Side-chain swaps in a minibinder against a phosphopantetheine-binding protein

A serine flanked by an aspartate and a leucine marks this site on the target, a phosphopantetheine-binding protein. Around it lie hydrophobic side chains edged by acidic ones. The binder is an 88-residue minibinder that meets this surface mainly with its third and fourth helices. All structures and binding changes here are computed predictions, not measurements.

Target sequence: MAEHEEVVNAVVARLRELLPDTPVDELTEDRDLRDFAAFDSLGVLELLVWLEGRFSVSIPDEELIVDNFTTVGKMADYVVARSSTAVVD

Starting binder: SVEENEREVQEALDRAKALTEEKVTVGKDELLNLIEELKARPEMAPLEVLRRLYKFVTEEIGDNISPEAWEGFSAILEEIWKIALRAE

Predicted complex (target, then binder):
């Protein structure tokens, strides 16, 4: 079971790889990732595919909405909710 | 507007189709079928279109896509991403 803090830390670590020129102190849980010009199509897609594999979640098409994934905190909330309530859909 | 965003995604998919026909060898028919599926559902969210295309090319074609085709495909993905950002 993934904890919120564990997910946050993992996503930030991944974002440091995807956004190597962005200072880590700008990658806060509430920071809107759309503010980073370097966060482009390939970056977002790699991140979402990585998130599914890393935490064994599957993002259905109807939940694939930009607003659900604009911050590290939202990504962590998504993973925790899917991990905690798995197969309840 | 919603109609303008849908038209722009359709235009990007047309470019993806042309690129696939010209530059893709392995997986061509399957990728063309996917593109036609996406074009048939213009109400589909741009981010969903983006994920479907990205995953097919990276997971099904993989290393068999030429650098030239990948470069062109990446540019098309970026166009769709900009539409997705604007739609939100």

Each candidate is built on and compared with the reference, the best design so far. Swaps always name binder residues.

With R51H in place, the target is predicted to be engaged better than by the starting design. On helix 3, the arginine forms salt bridges with target E52 and D61 and a hydrogen bond to the backbone of target I59. Histidine trades these for a hydrogen bond to E52 and still rests against target L64. Meanwhile binder L47 reaches target L48, and binder Y54 reaches target E46, so the shorter side chain may let the helix settle closer. This candidate becomes the reference.

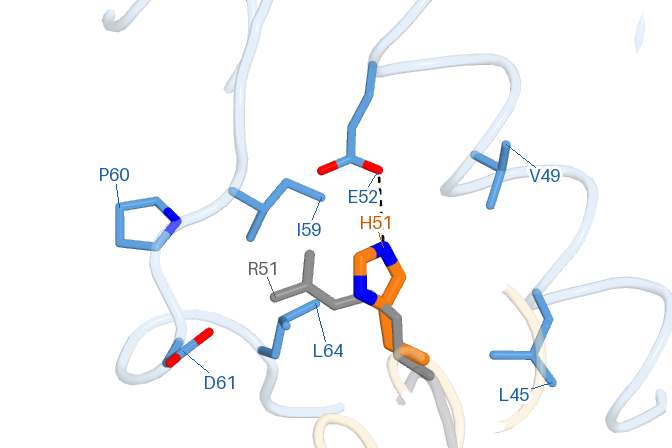
R51H near target E52, D61 and L64, with the old side chain gray, the new one orange and target residues blue. Each close-up shows one of several predicted models, with close polar atoms joined by dashes; the discussion ignores those that don't recur across predictions.

When it comes to E88V, modelled binding gets worse. The glutamate at the binder's end lies against target V66 and hydrogen-bonds to the backbone of target V66 and D67. Valine's side chain cannot form such bonds and finds no lasting contact, which suggests that this position needs a polar group. E88 stays.

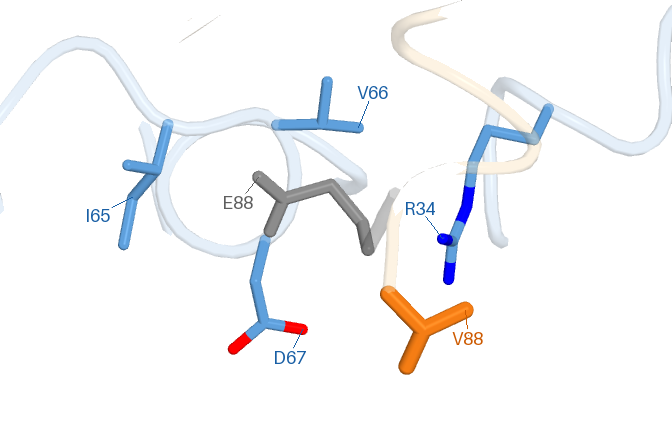
E88V beside target R34, V66 and D67.

The computed verdict on L47V is strongly destabilizing for binding. This helix 3 leucine nestles among target L48, L64, I65 and V66. With valine, the binder cannot be placed reliably, so there are no new contacts to read. Valine is probably too short for this hydrophobic cluster, and its branching near the backbone suits a helix less well. The leucine is kept.

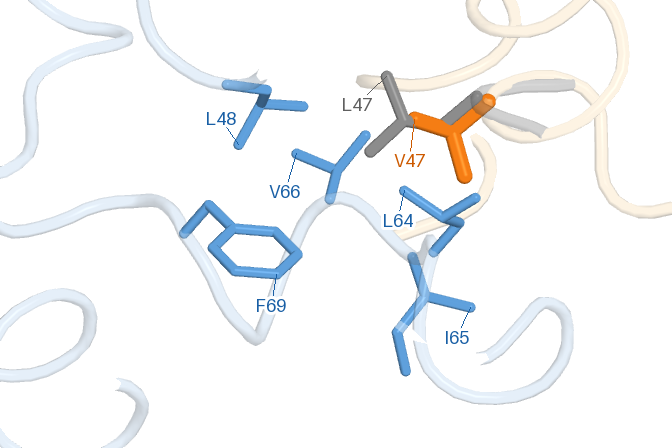
L47V laid onto the reference pose, among target L48, L64, I65 and V66.

The expected effect of L77V on affinity is detrimental. On helix 4, the leucine only grazes target S41, L42 and L45. Valine sits more firmly against L42, but binder W81 loses contact with target D40, and binder E78 no longer lies near that aspartate. A shift in the helix may outweigh the local gain, and the swap is dropped.

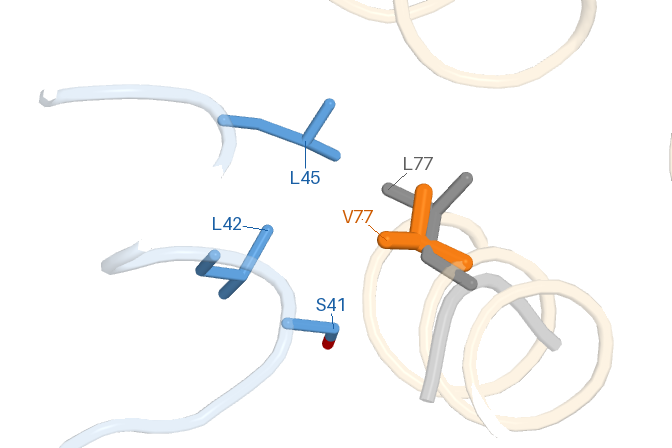
L77V facing target S41, L42 and L45.

The Y54F/K55N candidate shows far poorer predicted binding. In the reference, binder Y54 spreads over target L42, L45, E46 and V49, while binder K55 also touches that valine. The swaps strip helix 3 of a hydroxyl and a positive charge near acidic target residues, and no dependable pose remains. Either loss could be responsible, and neither swap is kept.

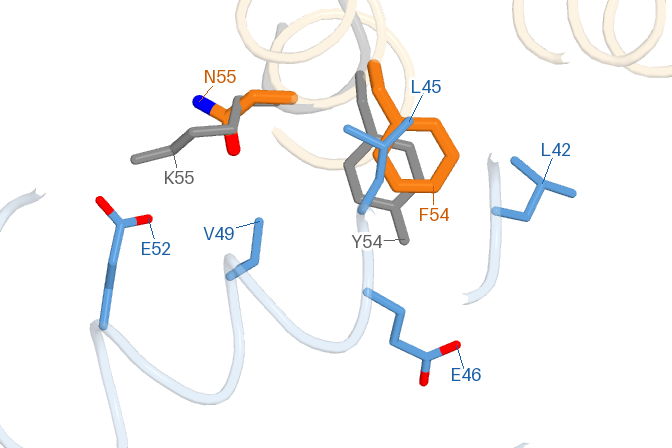
Y54F/K55N laid onto the reference pose, with target L42, L45, E46, V49 and E52.

With L50M/E88S in place, the target is expected to be held better than by the reference. On helix 3, methionine keeps the leucine's contact with target L45 and extends to target S41. Serine stays against target V66 but exchanges the glutamate's bonds to the target backbone for a hydrogen bond to target R34. Binder L77 also settles onto target L45. Fuller packing and the new polar partner could each contribute, and both swaps pass into the reference.

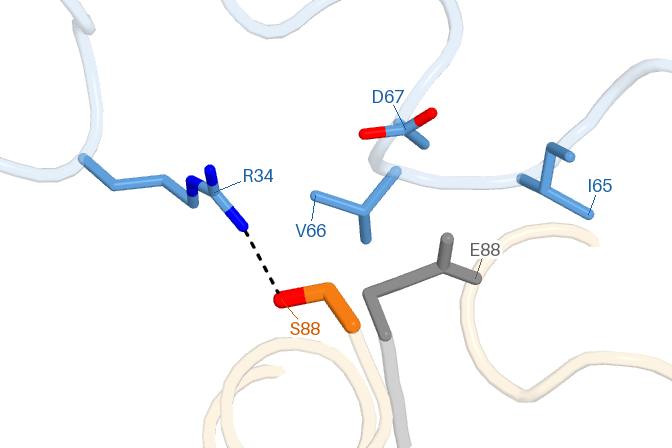
E88S beside target R34, V66 and D67.

As for L77Y, predicted binding stays about where it was. Tyrosine retains the leucine's contact with target L45 and adds target L42. There seems to be room for a ring here, though the added contact brings no clear benefit. The reference keeps L77.

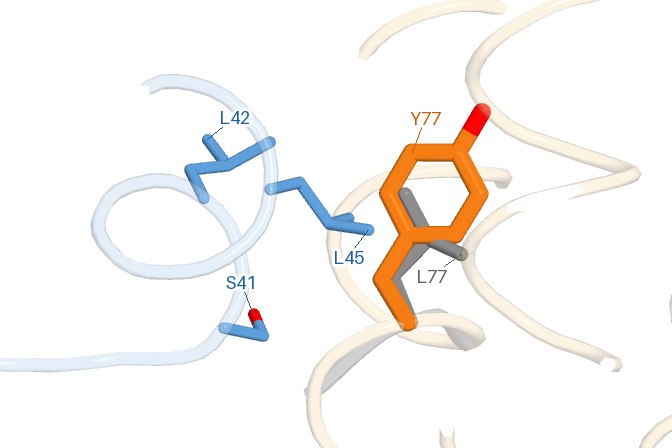
L77Y facing target S41, L42 and L45.

For H51F/Y54D, the modelled verdict is a large destabilization of binding. Phenylalanine touches target L45, V49 and L64 but gives up the histidine's hydrogen bond to target E52. Aspartate retains only target L45 from the tyrosine's broad footprint and brings a negative charge to a hydrophobic patch. Binder L77 also leaves target L45, and binder E78 loses its backbone hydrogen bond to target S41. The aspartate looks the poorer chemical fit, but the two effects cannot be separated. Both swaps are set aside.

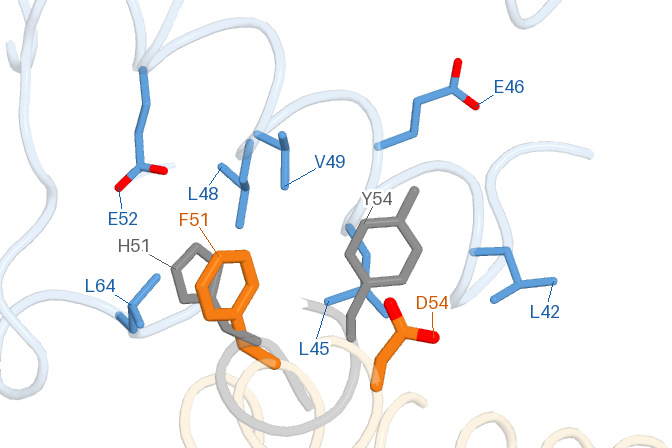
H51F/Y54D with target L42, L45, V49, E52 and L64.

The predicted effect of L77T/L85F on affinity is severely detrimental. Threonine merely brushes the target where leucine rested on target L45, while phenylalanine at 85 lies against target R34 as its predecessor did. Together with L77V, this suggests that short, beta-branched side chains suit position 77 poorly, although the ring at 85 may share the blame. The reference is unchanged.

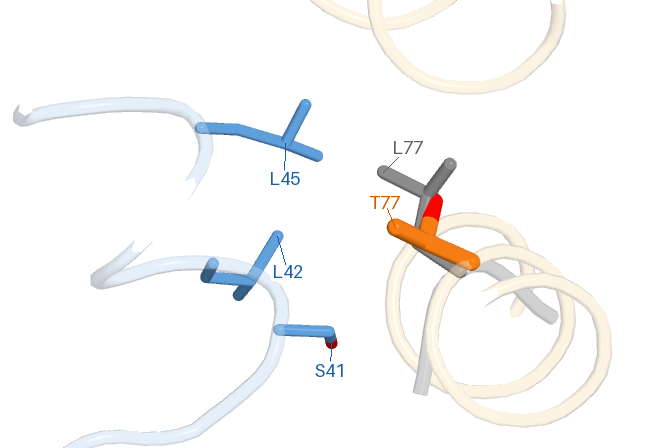
L77T facing target S41, L42 and L45.

The M50L/E78N candidate shows much poorer computed binding. Returning to leucine at 50 removes that position's contact with target S41, and binder L77 slips off target L45. Asparagine at 78 still hydrogen-bonds to the side chain and backbone of target S41, but the packing there and the bond from the binder's own backbone are gone. Relief from the like charge of target D40 apparently does not cover the combined losses. Neither swap is carried forward.

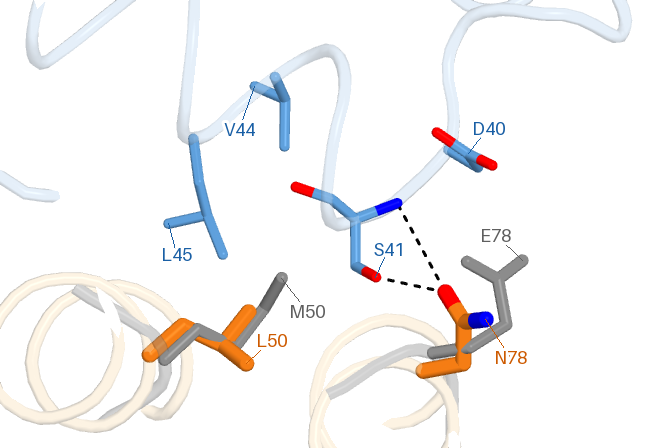
M50L/E78N with target D40, S41, V44 and L45.

With E48N in place, the modelled binder engages the target better than the reference does. The helix 3 glutamate holds its negative charge close to target D61. Neutral asparagine keeps the contacts with target D61 and L64 and hydrogen-bonds to the D61 backbone, while its own backbone bonds to that of L64. Binder R52 also gains a salt bridge to target D61. Removing the repulsion plausibly lets this target loop fit more snugly, and the candidate becomes the reference.

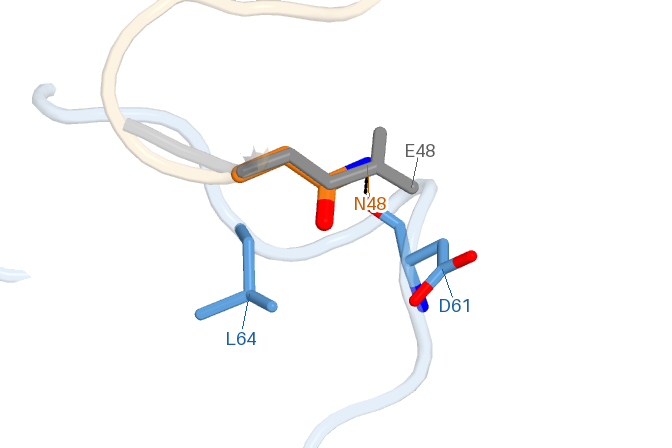
E48N beside target D61 and L64.

When it comes to W81H, predicted binding gets far worse. The helix 4 tryptophan covers target D40, S41, V44 and V66 and hydrogen-bonds to the backbone of target F39. With histidine, no trustworthy pose emerges. The smaller, more polar ring probably cannot span the same surface, and W81 is kept.

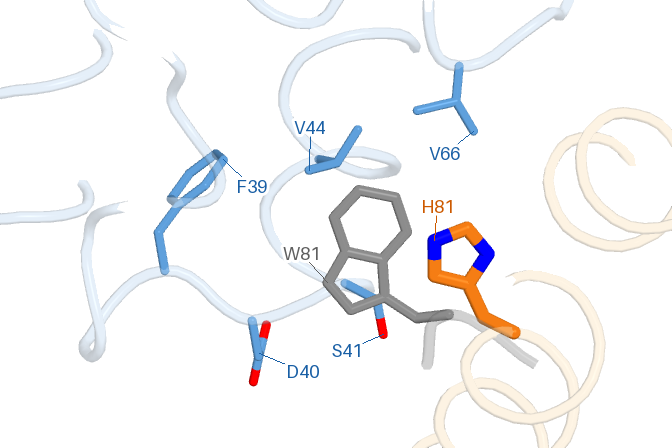
W81H laid onto the reference pose, with target F39, D40, S41, V44 and V66.

The computed verdict on R41D is roughly neutral for binding. This binder loop arginine forms a salt bridge with target D61, whereas aspartate has no stable partner, and binder K55 also loses contact with target V49. The contacts do not explain why these losses cost so little. R41 stays.

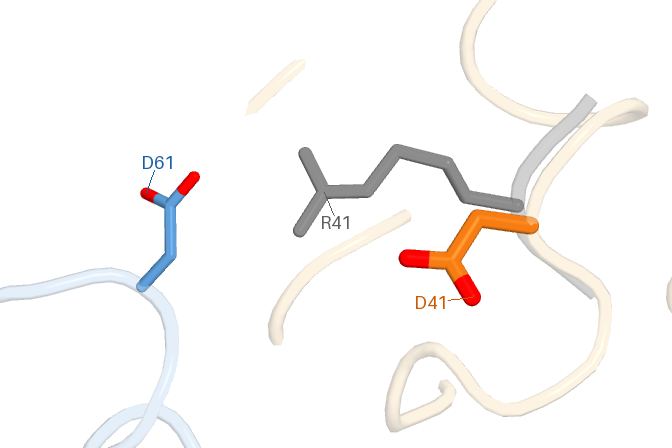
R41D near target D61.

The expected effect of A45V on affinity is strongly detrimental. The alanine, in the loop before helix 3, skims target L64 and I65. Valine presses against I65, and the backbone hydrogen bond between binder N48 and target L64 disappears. The extra bulk may wedge the two backbones apart, and the alanine is retained.

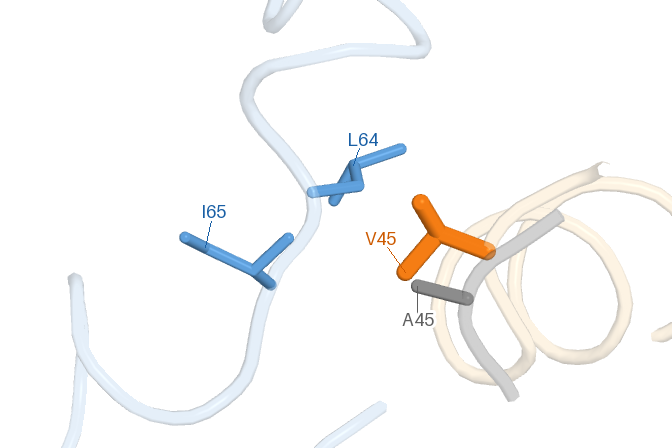
A45V beside target L64 and I65.

The N48L/E78L candidate shows far poorer modelled binding. Leucine at 48 still touches target D61 and L64 but loses the hydrogen bonds to both. At 78, the glutamate's side-chain bonds to target S41 vanish, leaving only the one from the binder's backbone. One or both positions probably need a polar side chain, and both swaps are dropped.

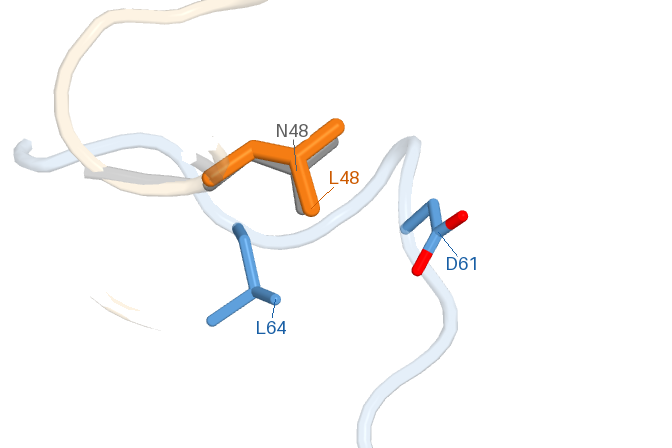
N48L beside target D61 and L64.

With S74I/S88D in place, the target is predicted to be engaged less well than by the reference. On helix 4, isoleucine rests on target L42, which the serine only grazed. Aspartate at 88 stays against target V66 but trades the hydrogen bond to target R34 for one to the backbone of target D67. Binder E78 also loses its backbone bond to target S41. Either swap could be at fault, and neither is kept.

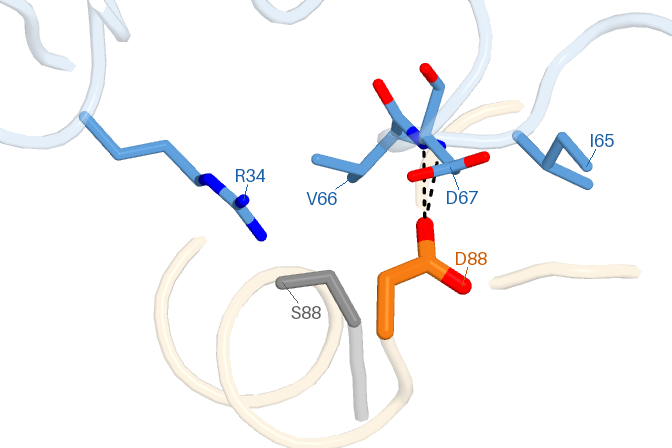
S88D beside target R34, V66 and D67.

The best design overall carries E48N/L50M/R51H/E88S and is predicted to bind far better than the starting binder, with a confidently modelled interface.

Final binder: SVEENEREVQEALDRAKALTEEKVTVGKDELLNLIEELKARPEMAPLNVMHRLYKFVTEEIGDNISPEAWEGFSAILEEIWKIALRAS

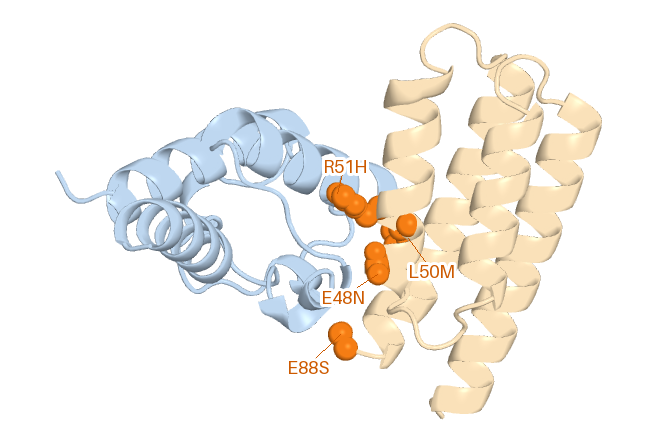
The final complex, with the target pale blue, the binder pale orange and the side chains that differ from the start as orange spheres.

The predictions favor a binder that covers this target's hydrophobic surface with generous side chains: leucine at 47 against target L48 and L64 to V66, tryptophan at 81 over target V44 and V66, and probably tyrosine at 54 across target L42, L45 and V49. Position 77 accepts leucine or tyrosine, while 45 does better as a small alanine.

Around that core, they favor hydrogen-bonding side chains: asparagine at 48 for the backbone of target D61, histidine at 51 for target E52 and probably glutamate at 78 for target S41. Methionine at 50 and serine at 88 are favored as a pair. The predictions argue against shrinking 47 or 81, placing beta-branched side chains at 45, 47 or 77, leaving a negative charge at 48, and putting hydrophobic residues where the binder's polar groups meet the target.